The surface this nanobody covered lies mostly near the N-terminus of its target, a type II toxin-antitoxin system RelE/ParE family toxin from Enterobacterales. A short strand leads into a helix studded with glutamates, and parts of other helices border the patch. Everything below, structures and outcomes alike, was predicted, and none of it was measured.

Target sequence: MFELLYHPEAAEEVEDLPGALRGKMARLLDQLEQRGNGLRYPLTRPVRDSLFELRASGSDIARTLFVFQKGKRIYILRCFVKKGDKTPPPEIELALKRLEDMTHG

Starting nanobody: EVQLVESGGGLVQPGRSLTLSCAASGFTVKYYVMGWYRQAPGKQRELVAAIQSSTPYYADSVKGRFTISRDNAKNSIYLQMNSLRPEDTALYYCARLRRPYDTEGAVWGQGTQVTVSS

Folding the sequences together gives this model.
């Protein structure tokens, strides 16, 4: 079992997901907590460097950007809804900035 | 609406135990850093304990005597206080924190009084 540590703004973003997407993302986050790196594609995929993406799909796609850390810890960095397949570079940059916040603050 | 409601305070003799409860509404405690702070008359509000995921943090003055816990099903946090001392007398606040040890942007409850006296 892994520990999920939420950046405070990512916590609010998960809370603010629209209806069905919020429930789907919560279940995926529970699975990520239980399985960690055992949770595989298509539910997770690498994005850039250490950054991974958790995908909750429906009529729209909710995405949660996260990294694995030492000691079975997972930092939850950004949650957003975006159409299209690729994660936009600004979302990647925001997640990496928030990772700096969590590791240096 | 985000709210935190503390309960369980009271007057107890030194050496006794109390359990404080904090019921949260308007947000999911699981996603946030939660904590207990206390303020004695004429003193600054100080950290007692915080919990981030399953990792607790304690002030040195309470280590080994106090235990913070979280119940996600009840959307609540608790503070088990054992071996109480007169210096533990204070108004105890539940808080939603942005990070451990940091009160910037915190959400506070109304507080519950703990008085440890003979």
């Amino acid at each position: 079992m892994f520990e999920l540590l939420y950046h405070p703004e990512a916590a609010e973003e998960v809370e603010d997901l629209p209806g069905a997407l919020r429930g789907k993302m919560a279940r995926l986050l529970d699975q990520l907590e239980q399985r960690g790196n055992g949770l595989r594609y298509p539910l997770t995929r690498p994005v850039r460097d250490s950054l991974f993406e958790l995908r909750a799909s429906g009529s729209d796609i909710a995405r949660t950007l996260f990294v694995f850390q030492k000691g079975k810890r997972i930092y939850i960095l950004r949650c957003f809804v975006k159409k299209g397949d690729k994660t936009p570079p600004p979302e990647i940059e925001l997640a990496l900035k928030r990772l700096e916040d969590m590791t240096h603050g | 609406e985000v709210q935190l409601v503390e309960s369980g305070g009271g007057l107890v003799q030194p050496g006794r135990s109390l359990t404080l409860s904090c019921a949260a509404s308007g947000f999911t405690v699981k996603y946030y850093v939660m904590g207990w702070y206390r303020q004695a008359p004429g003193k600054q509000r100080e950290l007692v304990a915080a919990i981030q995921s399953s990792t607790p943090y304690y002030a040195d003055s309470v280590k080994g005597r106090f235990t913070i816990s979280r119940d996600n099903a009840k959307n609540s946090i608790y503070l088990q206080m054992n071996s109480l001392r007169p210096e533990d007398t204070a108004l105890y606040y539940c808080a939603r924190l942005r990070r451990p040890y940091d009160t910037e942007g915190a959400v506070w409850g109304q507080g519950t009084q703990v008085t440890v006296s003979s």

Numbering runs sequentially along each chain, not by an antibody scheme. At the start, the binder's CDR1 lay along the target's A11 to E15 and reached over to D30 and E33. CDR2 met the target's strand at E3 and L5, and CDR3 touched its P8 and E9. Each step made one or more substitutions in the template, meaning the best design so far, and was compared with it.

Step 1 made R98W, and the variant ranked far below the template for predicted binding. The CDR3 arginine had rested on target P8 and formed a salt bridge with E9. Tryptophan lay against target H7 and P8 but had no charge to offer E9, and binder Y32 also lost contact with target E12. The added ring apparently could not make up for these losses.

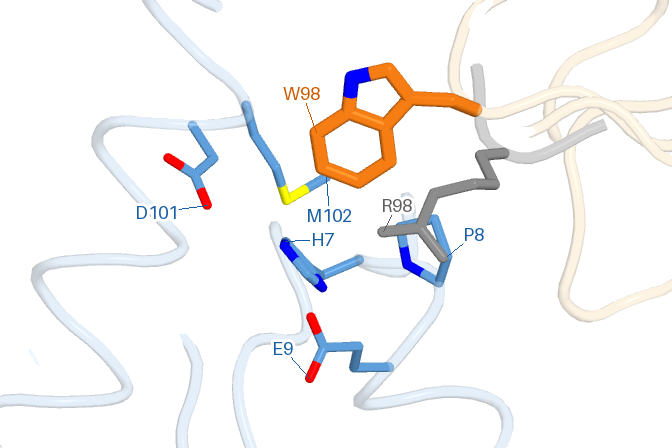
R98W beside target H7, P8 and E9, with the old side chain in gray, the new one in orange and target residues in blue. The close-ups each come from a single predicted structure, whose polar contacts are dashed; the text goes by what most predictions agree on, which may be fewer bonds.

Step 2 tried F27V+Y31L+Y32M, and modelled binding dropped sharply. In CDR1, F27 had only grazed target E15, but Y31 had nestled against target Y6, A11, V14 and E15, and Y32 against A11, E12 and E15. The variant could not be placed reliably on the target. Losing both tyrosine rings is a plausible cause, though the substitutions cannot be judged separately.

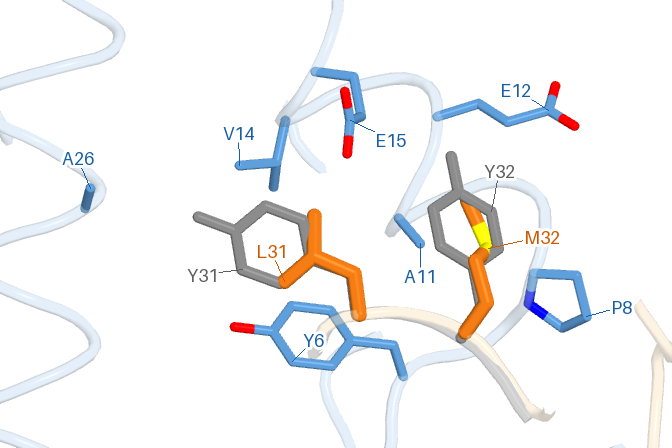
Y31L and Y32M with target Y6, A11, E12, V14 and E15.

With F27Y+S54N+R98I in step 3, binding was expected to be poorer. Binder position 27 stayed at the fringe of target E15. Asparagine 54 touched target E3 without the serine's hydrogen bonds, and isoleucine 98 kept target P8 but gave up the E9 salt bridge. Binder Y32 again lost target E12. Any of these losses may have contributed.

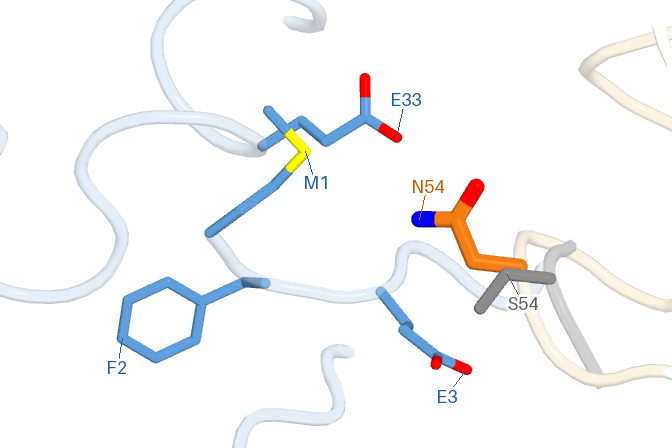
S54N near target M1, F2, E3 and E33.

Following Q52I in step 4, predicted binding was reduced. The CDR2 glutamine had leaned on L5 in the target's strand, whereas isoleucine sat against A11, E12 and E15 on its helix. The whole binder had adopted a different pose, so this result says little about how isoleucine would fit the original spot.

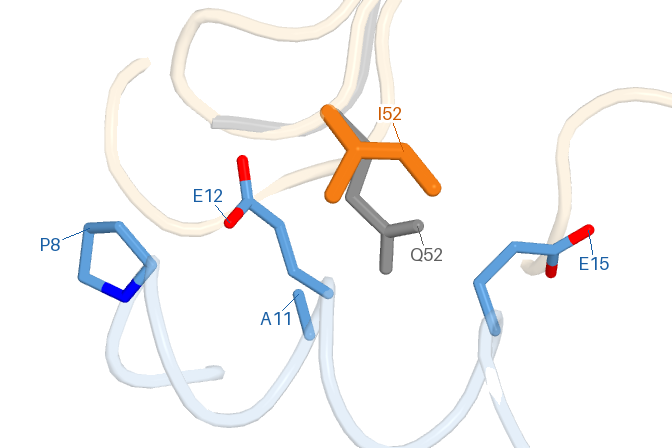
Q52I with target P8, A11, E12 and E15, the old binder laid onto the new pose.

For modelled binding, step 5's F27Y+Y31A+S53M was highly detrimental. Alanine removed the ring that had lain between target Y6 and the helix, while methionine put a longer chain where serine had met target E3. Binder F27 had been peripheral. No dependable pose emerged, leaving both lost packing and crowding as possible causes.

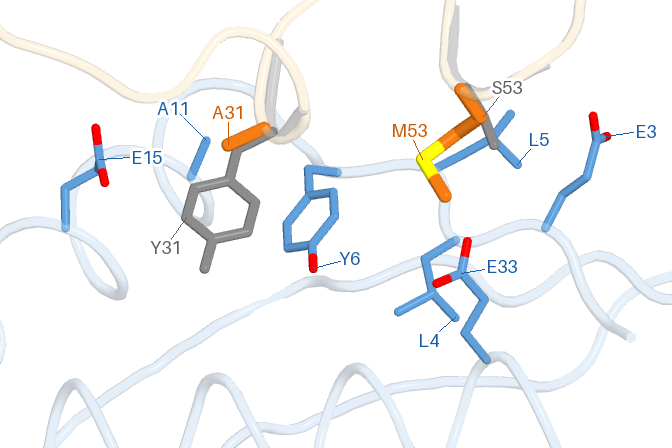
Y31A and S53M with target E3, L5, Y6 and A11, the variant laid onto the earlier design's pose.

Step 6 introduced Y32K, and the binder was predicted to engage the target much less readily. Lysine formed a salt bridge with target E12 but gave up the tyrosine's packing across A11, E12 and E15. Even on this acidic helix, a charge on a slender, flexible chain seemed a poor trade for a broad ring.

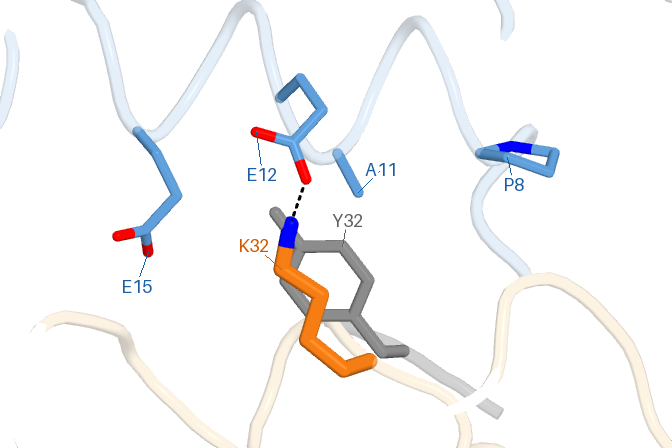
Y32K facing target P8, A11, E12 and E15.

Set against the template, step 7's Y32F variant ranked higher for predicted binding. Phenylalanine kept the ring against target A11 and E12 and let go of E15. The contacts don't show why that helped, though the tyrosine's hydroxyl may have been costly to shield from water. The Y32F design became the template.

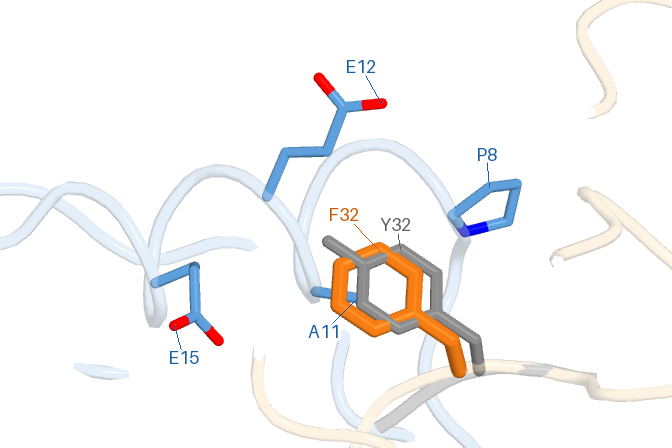
Y32F alongside target P8, A11, E12 and E15.

Step 8 tested F27H+K30G+T55K, and computed binding fell steeply. Binder K30 had formed salt bridges with target D30 and E33, whereas glycine merely brushed target Y6. Lysine 55 lost the threonine's hydrogen bond to target E3 and hardly reached that residue despite its opposite charge. Histidine 27 remained marginal, so the lost polar contacts are the likeliest explanation.

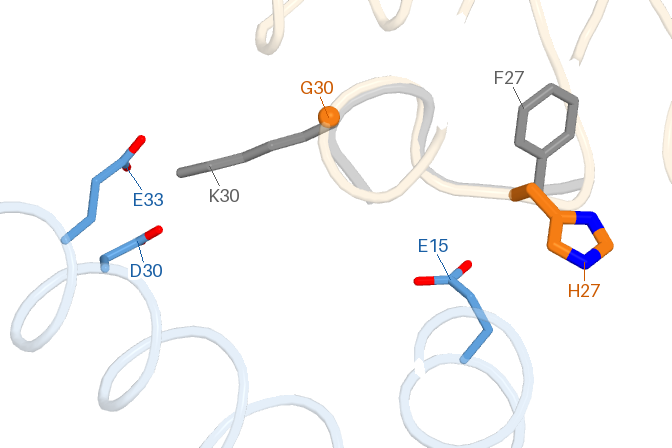
K30G and F27H with target E15, D30 and E33.

With G26P+Y31N+R98F in step 9, binding was expected to be far poorer. Binder G26 had scarcely met target E15, but Y31 had pressed on target Y6, A11 and V14, and R98 had paired with target E9. The new complex was too uncertain to read. The missing tyrosine, the missing charge or a proline-stiffened loop could each have mattered.

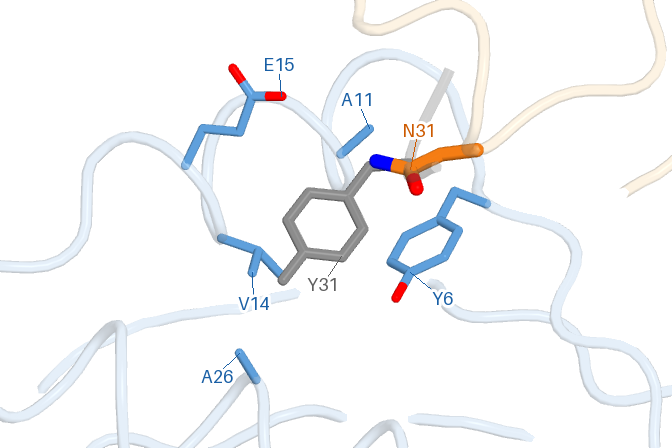
Y31N among target Y6, A11, V14 and E15.

After K30S+Y31N+S54R in step 10, modelled binding was greatly reduced. These substitutions removed the lysine that paired with target D30 and E33, the ring beside target Y6, and the serine that hydrogen-bonded to target E3. With no trustworthy pose for the variant, the damage could not be apportioned.

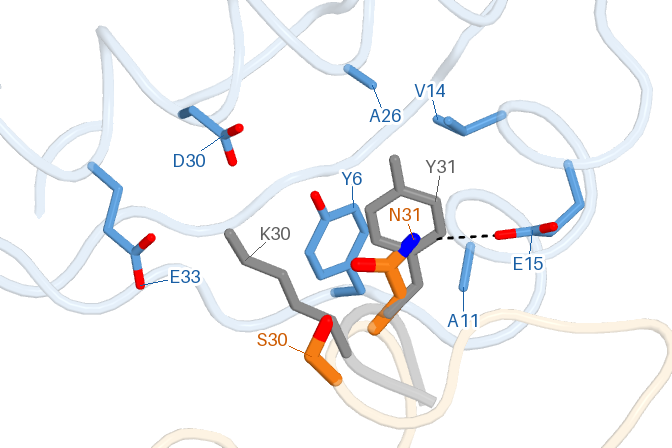
Y31N and K30S with target Y6, A11, V14, D30 and E33.

In step 11, S54R alone was strongly detrimental to predicted binding. Serine had hydrogen-bonded to target E3 through both backbone and side chain, and with arginine the binder found no convincing placement. Arginine looks like a natural partner for glutamate, but it may be too bulky where CDR2 runs close to the target's strand.

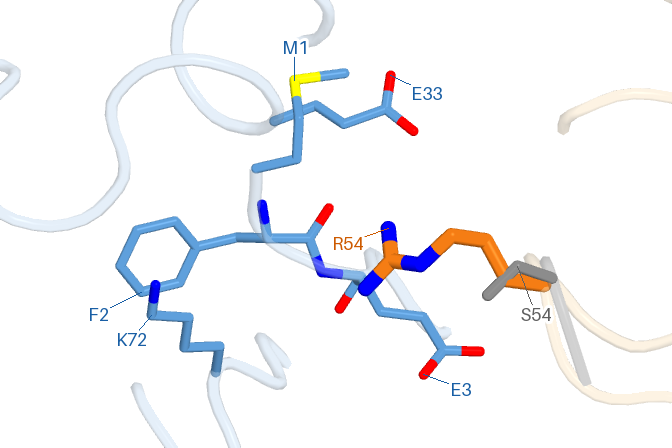
S54R near target M1, F2, E3 and E33, the variant laid onto the earlier design's pose.

Step 12 brought in F32L, and the modelled binder took to the target far less readily. The phenylalanine had covered target A11 and E12, while the leucine variant had no clear position on the target. Being hydrophobic was evidently not enough, perhaps because a branched chain cannot lie against the helix as a flat ring does.

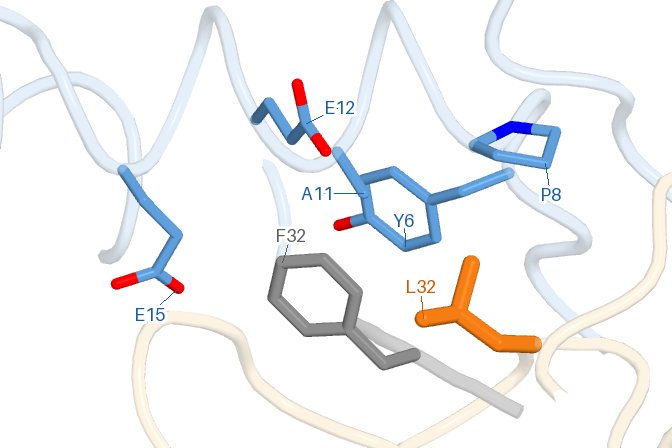
F32L with target Y6, P8, A11, E12 and E15.

Compared with the template, step 13's F27V+F32Y+S53K ranked far lower for predicted binding. It restored the less favored tyrosine facing target A11 and E12, shrank the peripheral binder F27, and replaced the small serine beside target E3 with lysine. The pose was unreliable. Since the starting design had docked with Y32, the other substitutions probably contributed.

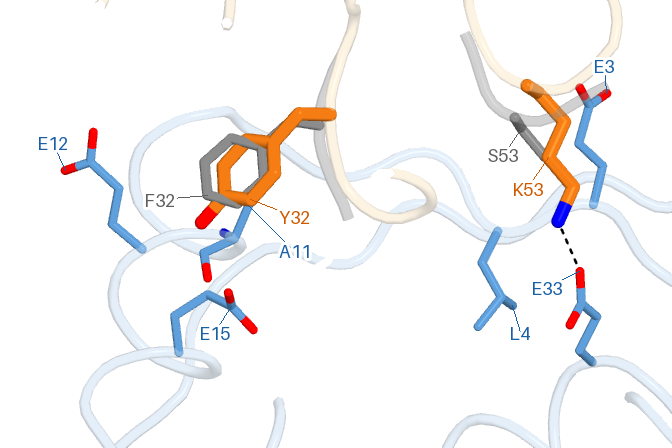
F32Y and S53K with target E3, L4, A11, E12 and E33.

Step 14 tried Y31W+S53F+R98M, and computed binding dropped a long way. Larger side chains replaced the tyrosine beside target Y6 and the serine beside target E3, while methionine removed the charge that had met target E9. No credible complex was available to distinguish crowding from the loss of that salt bridge.

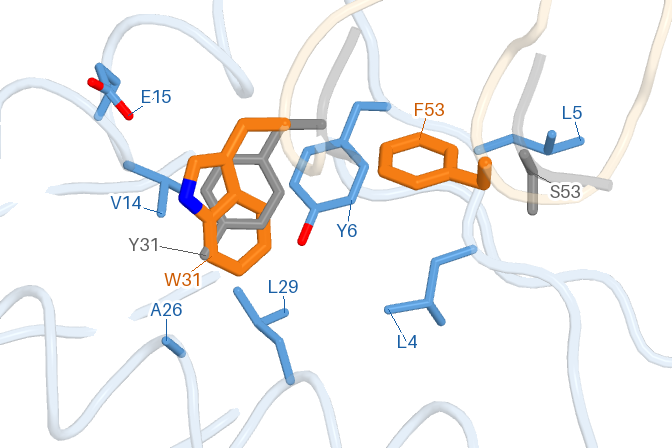
Y31W and S53F with target L4, L5, Y6, V14 and E15.

With F27L+S54N+R99W in step 15, binding was expected to be better. In CDR3, R99 had made no lasting contact, but tryptophan settled against target H7, P8, D101 and M102, extending the interface to a helix near the C-terminus. Asparagine 54 lay against target E3 and kept the backbone hydrogen bond, binder S53 gained contact with target L5, and leucine 27 only skimmed target E15. The tryptophan's new packing is an attractive explanation, but it was never tested alone. All three substitutions were carried into the template.

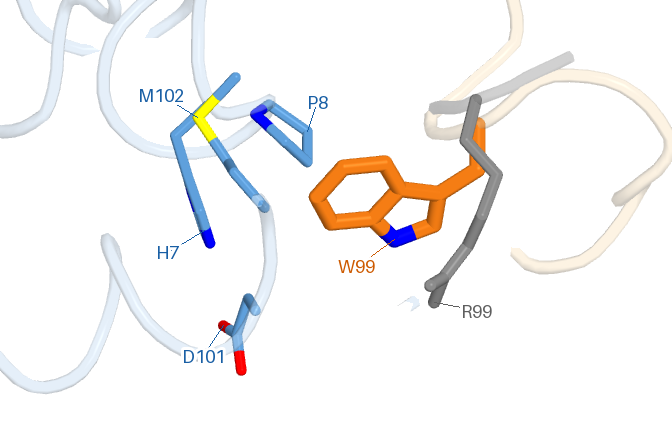
R99W with target H7, P8, D101 and M102.

Following F32R in step 16, predicted binding was essentially unaltered. Arginine preserved the packing on target A11 and E12, adding a salt bridge with E15 and a hydrogen bond to the backbone of P8. Its flat guanidinium group may stand in for a ring better than lysine or leucine did, although those were tested in earlier templates. Elsewhere, gains and losses seemed to cancel. Binder T28 and Y31 gained packing on target E15 and binder T55 a hydrogen bond to target E3, but T28 lost a hydrogen bond to E15, as did binder S53 to target E3 and L4. The template kept F32.

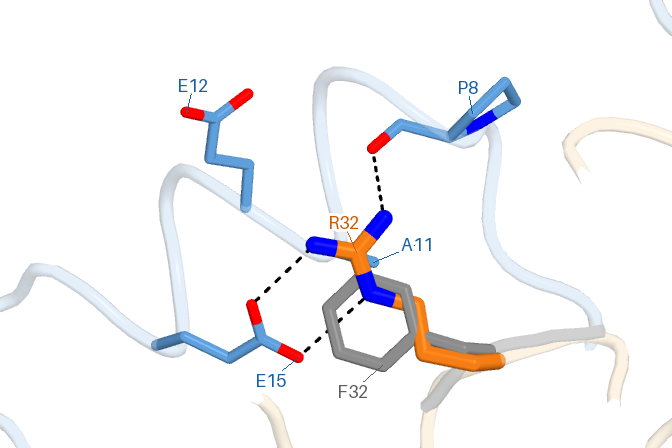
F32R beside target P8, A11, E12 and E15.

For modelled binding, step 17's R98E was severely detrimental. Glutamate still rested on target P8, but the salt bridge with E9 was gone and a negative charge now sat near an acidic helix. Together with R98W, this suggests that contact with the proline is insufficient and that the arginine's charge matters.

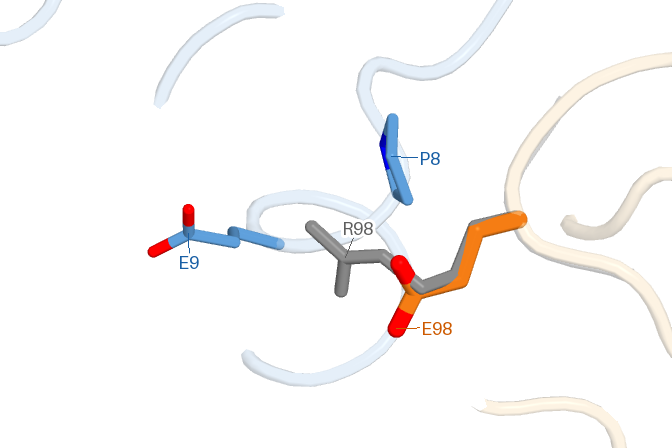
R98E next to target P8 and E9.

Step 18 introduced G26R+S53K+R98A, and the binder was predicted to bind much less readily. Arginine 26, like the glycine, hardly touched target E15. Lysine 53 stayed against target E3 and gained a salt bridge with E33, but lost the serine's hydrogen bonds to E3 and the L4 backbone, along with its L5 contact. Alanine 98 kept target P8 without the E9 pairing, and binder N54 lost its packing on target E3. The new salt bridge apparently fell well short of covering these losses.

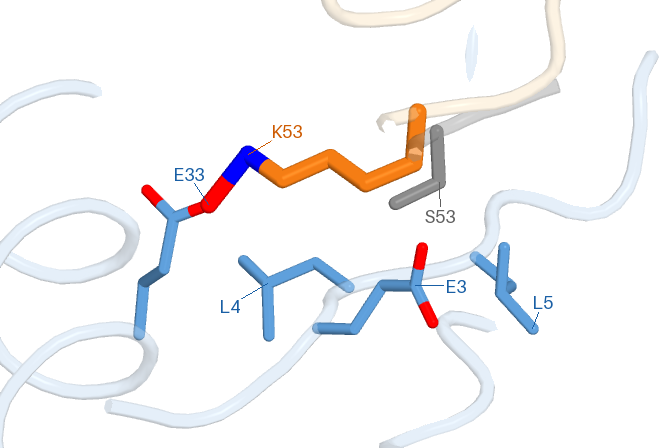
S53K with target E3, L4, L5 and E33.

The best design overall was the one from step 15, which differed from the start by F27L+Y32F+S54N+R99W. It ranked far above the starting nanobody for predicted binding, and its interface was modelled with confidence.

Final sequence: EVQLVESGGGLVQPGRSLTLSCAASGLTVKYFVMGWYRQAPGKQRELVAAIQSNTPYYADSVKGRFTISRDNAKNSIYLQMNSLRPEDTALYYCARLRWPYDTEGAVWGQGTQVTVSS

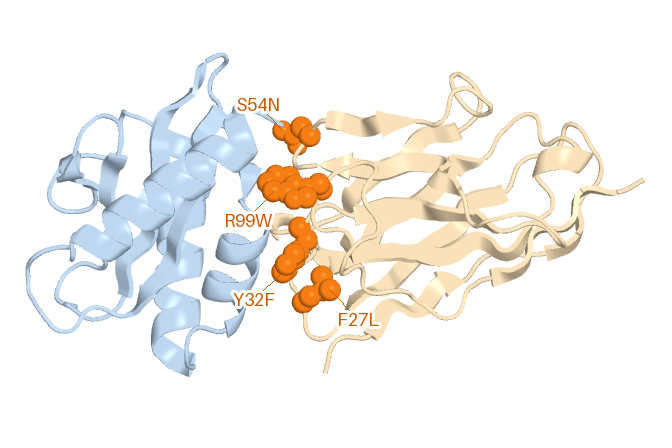
The whole final complex, with the target in pale blue, the binder in pale orange and the side chains that differ from the start as orange spheres.

Against this target, the predictions favor broad, flat side chains surrounded by well-placed polar ones. Binder Y31 covered target Y6, A11 and V14, and every variant without it fared much worse, though always alongside other substitutions. Binder position 32, over target A11 and E12, preferred phenylalanine to tyrosine and accepted arginine, while lysine and leucine are best avoided. Tryptophan at binder position 99 reached target H7, P8, D101 and M102, with the caveat that its gain was shared with L27 and N54.

The predictions also favor positive charge at particular sites. In the final model, binder R98 paired with target E9, binder K30 with target D30, and binder R96 with target E12. The case for keeping R98 is strongest, since lone replacements by tryptophan and glutamate both did far worse. Binder T28 supplied hydrogen bonds to target E15, and small polar residues at binder positions 53 and 54 suited the target's strand from E3 to L5. Long or bulky side chains are best kept out of those CDR2 positions, even positively charged ones, and a new salt bridge should not come at the price of close packing or existing hydrogen bonds.